The binder covers a patch of the target made mostly of strands and loops, with one helix contributing at the edge. Acidic residues and histidines lie around a smaller greasy area, so the patch offers both charge and oily surface. The target is a DUF4442 domain-containing protein from Flavobacteriales, and the binder is a designed miniprotein of 66 residues. No laboratory measurements enter here: the structures and the effects on binding are all computational predictions.

Target sequence: MNAWVAQRADKALQEARAGNPKALDRLMRVALPFNRPHRIGIIEVNEEAVKVSLPERRSNRNHLGGMHACAIATALEFSSGASVLIELGMRDYRIIMSRIEVDYLAKPQGNCTATSKRNTPEVQGLSDVLQKEGVARVQLSAALHDARGEHCAQALVHWHLKVWGNRG

Starting binder sequence: DEDYPDAVRVRFKHKGKIYEADVPVKDGLRKLLESSFSNDKLTLSYLDKDGRFRVVRVPAEELLKN

Folding the sequences together gives this model.
């Protein structure tokens, strides 16, 4: 990641930690082109959580008119990944999903929100592990609710983190 | 020889009142991941004794029977 992009990412993360996710959301729409056609984006960051929008729209529907299971998984994964990036930053570490486990609990109705918690014990110890070991793995939970507040899906997201290989 | 609990004690608010209940879990509770209550349903996610990801969803009325 070049220095100009790294500086913009740091600023966007700082603003998100302060409760304004707009710059981070714009950066992620560029960085993750897969999310853009589905209108999946960060709508809220507060002290407890990161919230991601998964809108009810044609690009997110399955063949039966319901919310596509993989669109749900994408929103859950992205909310979890965003929570890690907000805590650890993007400059020194890279993050790859190694596994996602999703339970689909109810059919969503209307726009959905994927939520991942912040400041969890699992994440708070990661930078020490990464500094010591060069790699880390963490499993983080994420929840999907529809417009009625129904808990429609729950995920366990498995993250593999590595320190960037070119460290001067 | 490890003993894993077969239930989770939860507190939840339903129609303005706070309740406690024991929620059965399958195959032993190794780690509780999340507990939430919405739309009159309790959702628990956990790892069982074998490390498998599990989710249990229970309506409030079922919790209140006992």
């Amino acid at each position: 990641m070049n220095a100009w992009v790294a500086q913009r990412a740091d600023k966007a993360l700082q603003e998100a930690r302060a409760g304004n996710p707009k710059a981070l959301d714009r950066l992620m729409r560029v960085a993750l082109p897969f999310n853009r056609p589905h209108r999946i984006g960060i709508i809220e960051v507060n002290e407890e959580a990161v919230k991601v929008s998964l809108p009810e729209r044609r690009s997110n529907r399955n063949h039966l008119g319901g919310m596509h299971a993989c669109a749900i998984a994408t929103a859950l994964e992205f909310s979890s990944g965003a929570s890690v990036l907000i805590e650890l930053g993007m400059r020194d570490y890279r993050i790859i999903m190694s596994r996602i486990e999703v339970d689909y609990l109810a059919k969503p109705q209307g726009n959905c929100t994927a939520t991942s918690k912040r400041n969890t014990p699992e994440v708070q110890g990661l930078s020490d592990v990464l500094q010591k070991e060069g790699v880390a793995r963490v499993q983080l939970s994420a929840a999907l609710h529809d417009a009625r507040g129904e808990h429609c899906a729950q995920a366990l997201v498995h993250w593999h983190l590595k320190v960037w290989g070119n460290r001067g | 020889d490890e003993d894993y609990p077969d239930a989770v004690r939860v507190r939840f608010k339903h129609k303005g009142k706070i309740y406690e209940a024991d929620v059965p879990v399958k195959d032993g509770l190794r780690k509780l991941l999340e507990s939430s209550f919405s739309n009159d349903k309790l959702t628990l996610s956990y790892l069982d004794k074998d490390g498998r990801f599990r989710v249990v969803r229970v309506p409030a009325e079922e919790l209140l029977k006992n």

In the starting model, three neighbouring binder strands and a loop face the target. Binder Lys31 pairs with the target's Glu122, while binder Lys41 and Arg57 pair with its Glu150. Binder Leu33 and Phe53 cover the target's Leu156, and Phe53 also lies against Glu101, Gln154 and Ala155. Binder Val55 sits on the target's Asp103, Leu105 and Gln154. Between these, binder Glu34, Asn39, Thr43 and Ser45 make polar or lighter contacts. This design is the first running best.

## Mutant 1: Asn39→Arg

Binder Asn39, in a loop, hydrogen-bonds to the target's Glu150 and to the backbone of its Arg148, and rests on Gly149. What happens when it becomes a long, positively charged arginine?

Prediction: the edit leaves predicted affinity about the same, and the running best stays as it is. Arg39 forms a salt bridge with the target's Glu150 but also sits near Arg148, which carries the same charge. The attraction and the repulsion may roughly cancel.

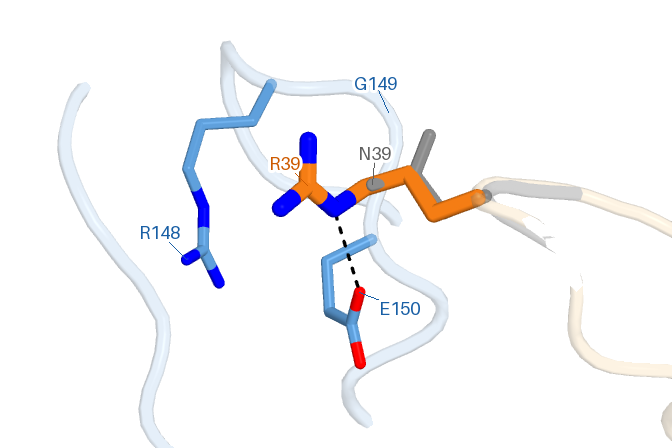
Close-up of Asn39→Arg with the target's Arg148, Gly149 and Glu150; the old side chain is gray, the new one orange and the target's residues blue. Only one of the repeated predictions is pictured each time, with dashes for its possible hydrogen bonds; a bond that most other predictions lack is treated as absent in the text.

## Mutant 2: Glu34→Phe / Leu47→Ile

Binder Glu34, mid-strand, hydrogen-bonds to the target's Ser141 and Gln154. Binder Leu47 only grazes Gln139 and Leu156. Does an aromatic ring at 34, with a reshaped aliphatic at 47, help?

Prediction: this pair is predicted to weaken binding, and neither edit is kept. The model gives no reliable placement for the new side chains, so the contacts do not explain the result, and the two edits cannot be told apart.

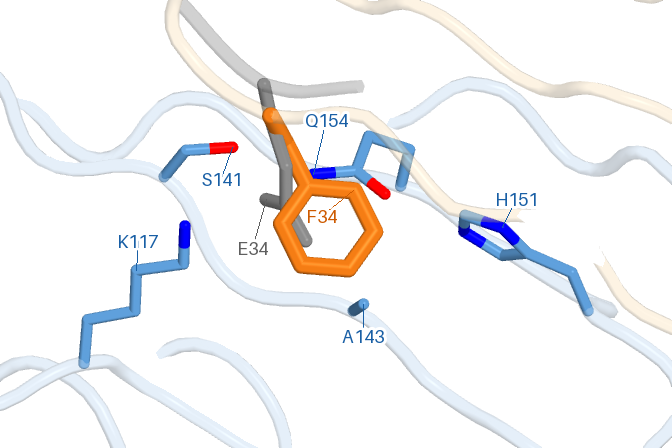
Close-up of Glu34→Phe with the target's Lys117, Ser141, Ala143, His151 and Gln154.

## Mutant 3: Glu34→Trp

The same binder Glu34, with its hydrogen bonds to the target's Ser141 and Gln154, now becomes tryptophan, and nothing else changes. Can a larger aromatic make up for the lost polar contacts?

Prediction: predicted affinity increases, and Trp34 is carried forward in the new running best. The ring lies across the target's Thr115, Lys117, Ser141, Ala142, Ala143 and Gln154. Its broad surface probably gains more than the two hydrogen bonds gave.

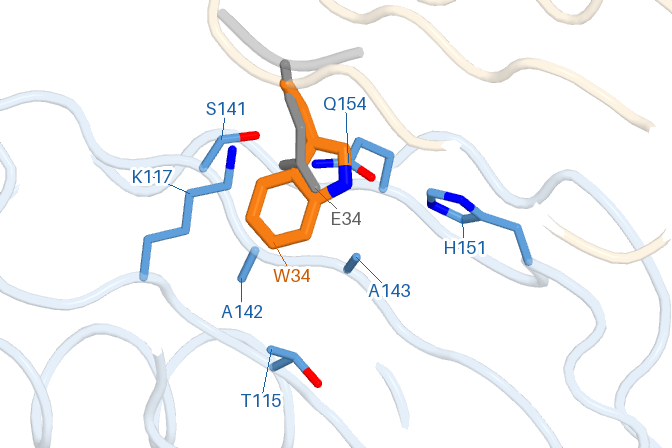
Close-up of Glu34→Trp with the target's Thr115, Lys117, Ser141, Ala142, Ala143, His151 and Gln154.

## Mutant 4: Lys31→Pro / Lys41→Arg

Binder Lys31 and Lys41, on adjacent strands, form salt bridges with the target's Glu122 and Glu150 respectively. One becomes proline; the other keeps its charge but changes shape. Does the interface hold?

Prediction: predicted affinity decreases greatly, and the running best is unchanged. Neither new residue keeps a lasting contact with the target, and binder Leu33 loses its hold on Leu156. Proline suits a strand poorly and has no charge to offer Glu122, which may be much of the trouble, though the pair does not isolate it.

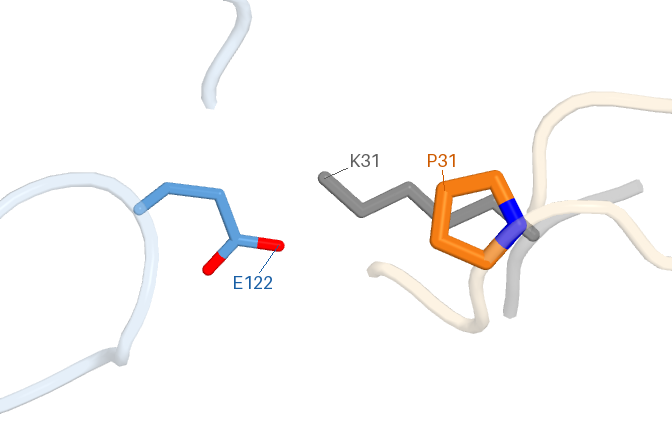
Close-up of Lys31→Pro with the target's Glu122.

## Mutant 5: Asn39→His / Arg57→Tyr

Binder Asn39 still bonds to the target's Glu150 and the backbone of Arg148. Binder Arg57 pairs with Glu150, lies on Leu105 and bonds to that residue's backbone. Can histidine and tyrosine take over?

Prediction: the double edit is predicted to weaken binding, and it is set aside. His39 keeps the earlier polar contacts. Tyr57 reaches Leu105, His151 and Glu150, but with a hydrogen bond to Glu150 where there was a salt bridge. Losing that positive charge is a plausible cause, not a proven one.

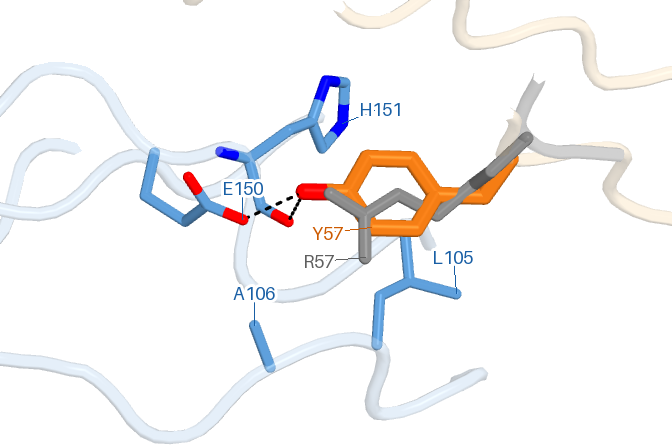
Close-up of Arg57→Tyr with the target's Leu105, Ala106, Glu150 and His151.

## Mutant 6: Phe53→Arg

Binder Phe53 lies on the target's Glu101, Gln154, Ala155 and Leu156. With an acidic residue at the edge of that group, could arginine do better?

Prediction: no; the edit is predicted to weaken binding by a large margin, and Phe53 stays. The modelled placement is too uncertain to yield contacts. A likely reason is that a charged side chain is a poor substitute for an aromatic one beside Ala155 and Leu156.

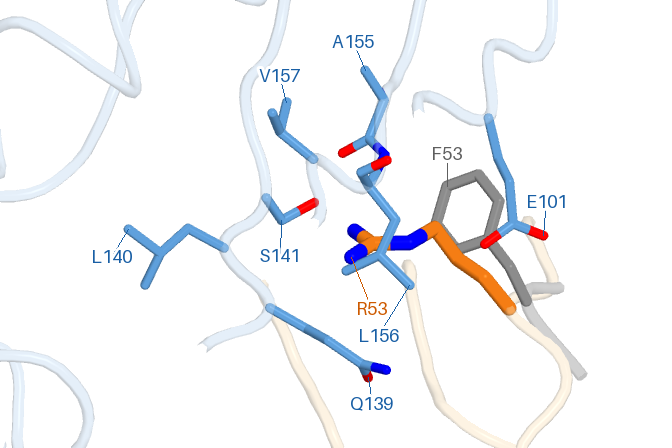
Close-up of Phe53→Arg, laid onto the earlier design's pose, with the target's Glu101, Gln139, Leu140, Ser141, Ala155, Leu156 and Val157.

## Mutant 7: Ser36→His / Ser45→Asp

Two small binder serines change together. Ser36 hydrogen-bonds to the target's His151, and Ser45 rests on Gln154. What do a ring at 36 and an acid at 45 do?

Prediction: predicted affinity falls sharply, so both serines remain. No trustworthy arrangement emerges for either new residue. The contacts therefore offer no explanation, and the blame cannot be divided.

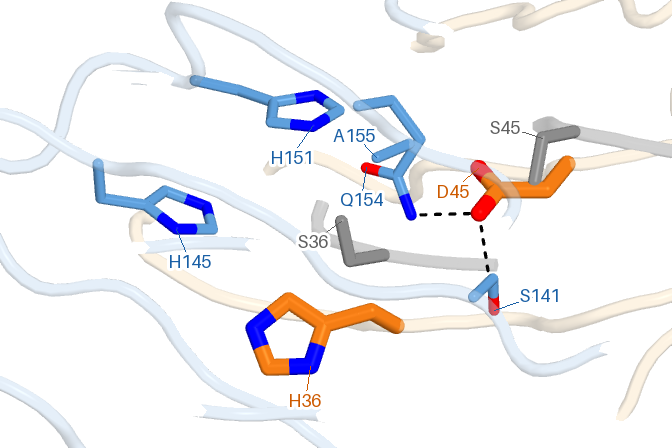
Close-up of Ser45→Asp and Ser36→His with the target's Ser141, His145, His151, Gln154 and Ala155.

## Mutant 8: Thr43→Asn

Binder Thr43 both hydrogen-bonds to and lies against the target's His151. Asparagine is also small and polar. Is it an equal replacement?

Prediction: the edit is predicted to weaken binding, and Thr43 stays. Asn43 makes the same kinds of contact with His151, so the edited position does not account for the drop. Nearby, however, binder Ser36 loses its bond to His151 and Ser38 its bond to the backbone of Gly149, which may outweigh a new bond from Ser45 to Ser141.

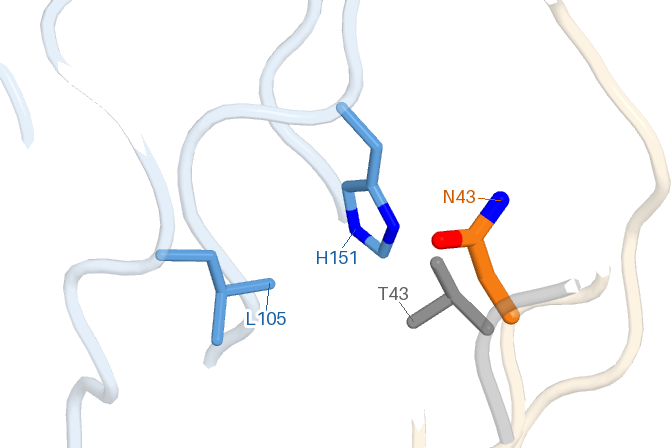
Close-up of Thr43→Asn with the target's Leu105 and His151.

## Mutant 9: Leu33→Val / Phe53→Ile

Binder Leu33 covers the target's Leu156, and Phe53 covers the same leucine along with Glu101, Gln154 and Ala155. Both edits stay greasy but trim the side chain. Is greasiness enough?

Prediction: this mutant shows a large loss of predicted affinity, and the running best stands. Neither new side chain is placed with confidence. Less surface over the target's oily area is a reasonable guess at the cause, with the two contributions unseparated.

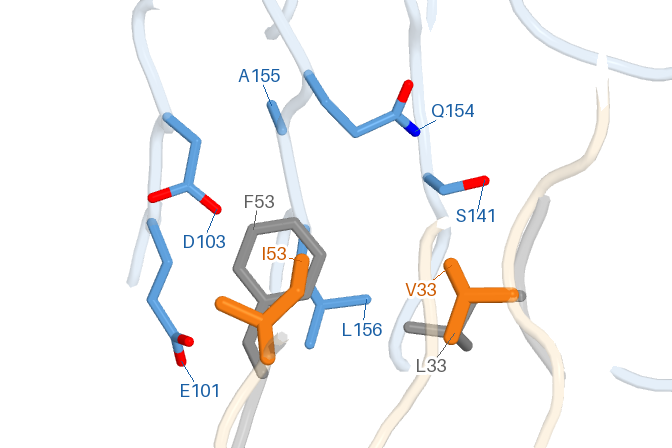
Close-up of Phe53→Ile and Leu33→Val with the target's Glu101, Asp103, Ser141, Gln154, Ala155 and Leu156.

## Mutant 10: Ser45→Arg

Binder Ser45 makes one light contact, with the target's Gln154. Would a long, charged side chain reach further?

Prediction: the edit is predicted to weaken binding severely, and serine is retained. The model cannot position Arg45 dependably. Its size may simply be too much for a place held by a small residue.

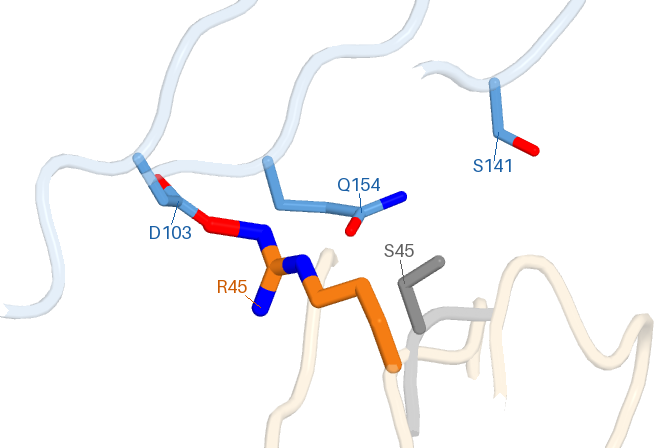
Close-up of Ser45→Arg with the target's Asp103, Ser141 and Gln154.

## Mutant 11: Phe53→Tyr / Arg57→Glu

Binder Phe53 keeps its ring but gains a hydroxyl. Binder Arg57, which pairs with the target's Glu150 and touches Leu105, has its charge reversed. How much does this cost?

Prediction: predicted affinity decreases by a wide margin, and neither edit is adopted. Tyr53 still covers Glu101, Ala155 and Leu156 and adds a hydrogen bond to the backbone of Ala155. Glu57 keeps only Leu105. An acid near the target's acidic Glu150 is the likelier culprit, but no single edit here tests that.

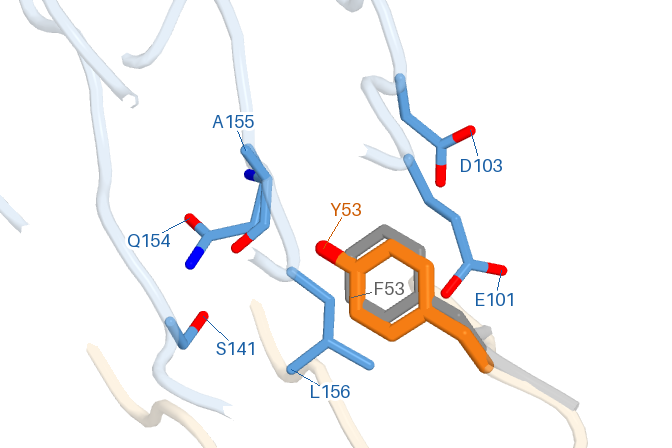
Close-up of Phe53→Tyr with the target's Glu101, Asp103, Ser141, Gln154, Ala155 and Leu156.

## Mutant 12: Leu33→Ile / Lys41→Phe

Binder Leu33 sits on the target's Leu156, and Lys41 pairs with Glu150. The first edit merely moves a branch; the second swaps charge for a ring. Is either tolerated?

Prediction: together they are predicted to weaken binding greatly, and the running best is kept. No dependable contacts can be read for Ile33 or Phe41. Phenylalanine cannot form the salt bridge with Glu150, which may contribute.

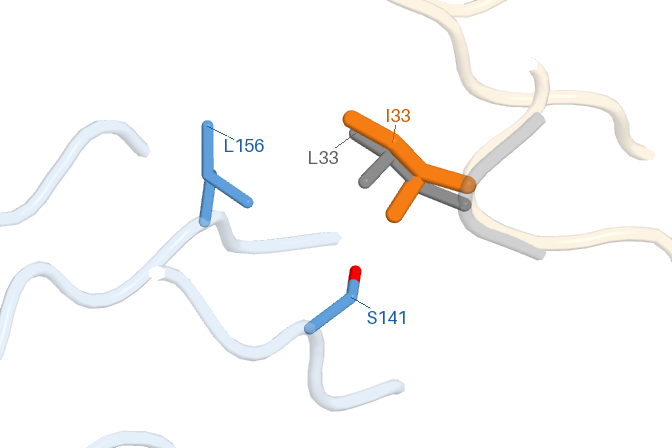
Close-up of Leu33→Ile with the target's Ser141 and Leu156.

## Mutant 13: Ser45→Gln

Binder Ser45 touches only the target's Gln154. Glutamine is longer but uncharged. Does the extra reach pay?

Prediction: predicted affinity decreases, so Ser45 remains. Yet Gln45 gains hydrogen bonds to Ser141, Gln154 and the backbone of Ala155. Meanwhile, binder Lys31, Ser36 and Phe53 each lose a contact, with Glu122, His151 and Gln154 respectively. The larger residue perhaps disturbs its neighbours more than its own bonds repay.

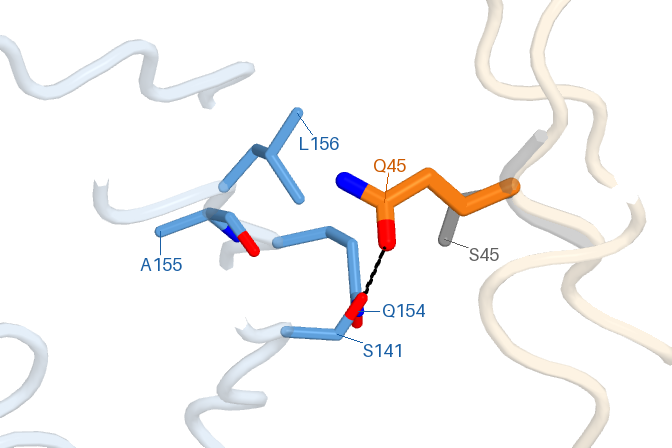
Close-up of Ser45→Gln with the target's Ser141, Gln154, Ala155 and Leu156.

## Mutant 14: Ser45→Ile

The same binder serine, resting on the target's Gln154, now becomes a branched, greasy residue. Does removing polarity help?

Prediction: the edit is predicted to weaken binding by a large amount, and it is dropped. The placement of Ile45 is unreliable. Its added bulk, again, is a possible reason.

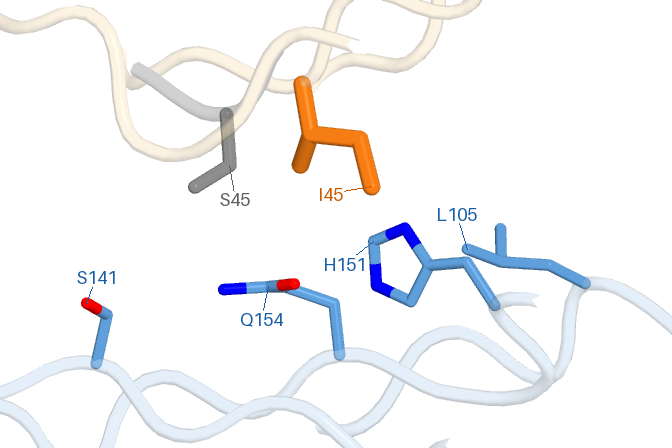
Close-up of Ser45→Ile with the target's Leu105, Ser141, His151 and Gln154.

## Mutant 15: Leu32→Val / Ser36→Glu

Binder Leu32 has no lasting contact with the target. Binder Ser36 hydrogen-bonds to His151. What follows from a slimmer residue at 32 and a longer, acidic one at 36?

Prediction: predicted affinity increases greatly, and both edits are carried into the new running best. Glu36 hydrogen-bonds to and lies against both His145 and His151, while Val32 still makes no steady contact. Some contacts of binder Lys31 and Trp34 are lost. The longer acid's hold on two histidines probably matters most, although Val32 was not tested separately.

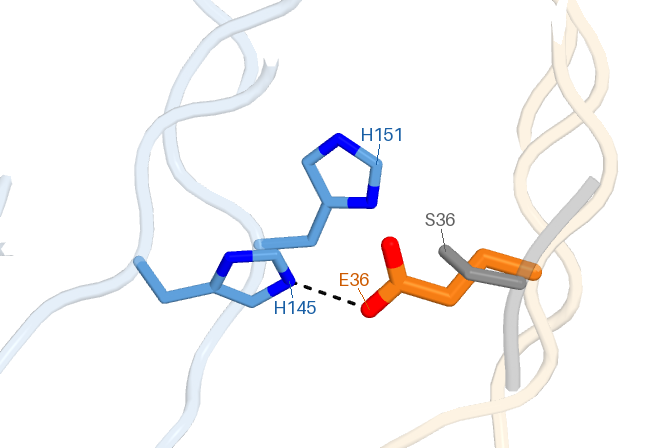
Close-up of Ser36→Glu with the target's His145 and His151.

## Mutant 16: Glu36→Asp / Thr43→Val

Binder Glu36 now engages the target's His145 and His151, and Thr43 bonds to and touches His151. One edit shortens the acid; the other removes a hydroxyl. Is the interface as good?

Prediction: this pair is predicted to weaken binding, and Glu36 and Thr43 stay. Asp36 keeps both hydrogen bonds but no longer lies against His145. Val43 touches Leu105 and His151 without a hydrogen bond. The shorter acid and the lost polarity may each contribute.

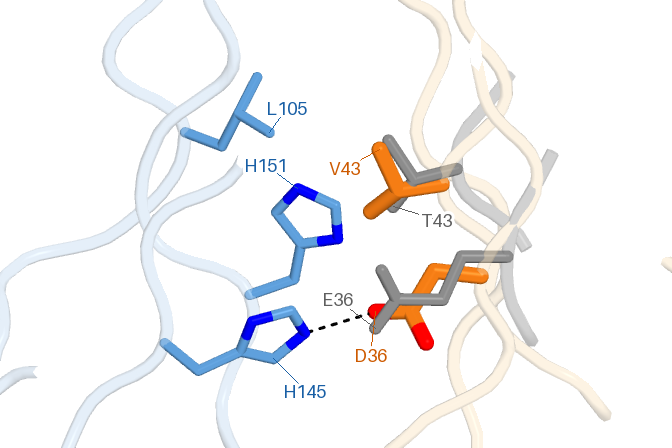
Close-up of Glu36→Asp and Thr43→Val with the target's Leu105, His145 and His151.

## What this target wants from a binder

The overall best is the running best from mutant 15, carrying Leu32→Val, Glu34→Trp and Ser36→Glu. Its predicted affinity is far above that of the starting design.

Final binder sequence: DEDYPDAVRVRFKHKGKIYEADVPVKDGLRKVLWSEFSNDKLTLSYLDKDGRFRVVRVPAEELLKN

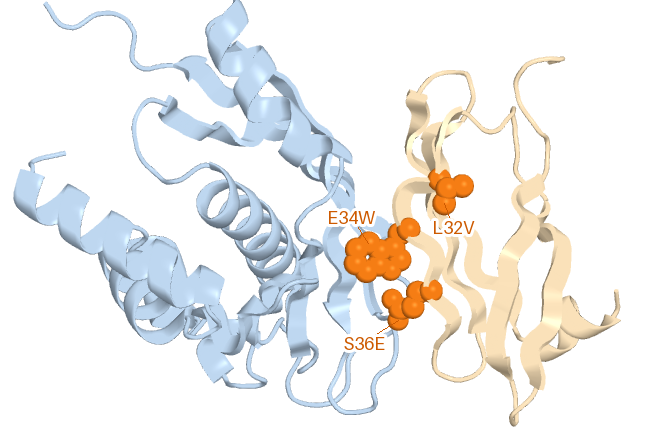
The whole final complex, with the target pale blue, the binder pale orange and the side chains that differ from the start shown as orange spheres.

The predictions favor a broad aromatic at binder position 34, where tryptophan spans the target's Lys117, Ser141, Ala143 and Gln154. Phenylalanine there fared worse, but only alongside a second edit. At 36 they favor glutamate, long enough to engage His145 and His151; aspartate looked weaker, though Thr43 changed with it.

Over the target's Ala155 and Leu156, they favor keeping Phe53 and Leu33. Arginine at 53 is clearly disfavored on its own. The milder swaps at 53 and 33 also lost, but always in pairs, so how strict these positions are remains open.

Around the acidic residues, positive charge appears to suit: Lys31 facing Glu122, and Lys41 and Arg57 facing Glu150. Every replacement there came with another edit, so this rests partly on charge logic. Even arginine at 41 was part of a losing pair.

Position 45 favors a small serine. Arginine, isoleucine and glutamine each lost alone, and glutamine did so despite extra hydrogen bonds. Thr43 is also best left in place beside His151. Position 39 looks more forgiving, since arginine there changed little. Val55, on Asp103, Leu105 and Gln154, was never varied, so its importance is untested.

What to avoid, then, is bulk at 45, charge at 53, and acid near Glu150. A new contact is worth having only if its neighbours keep theirs.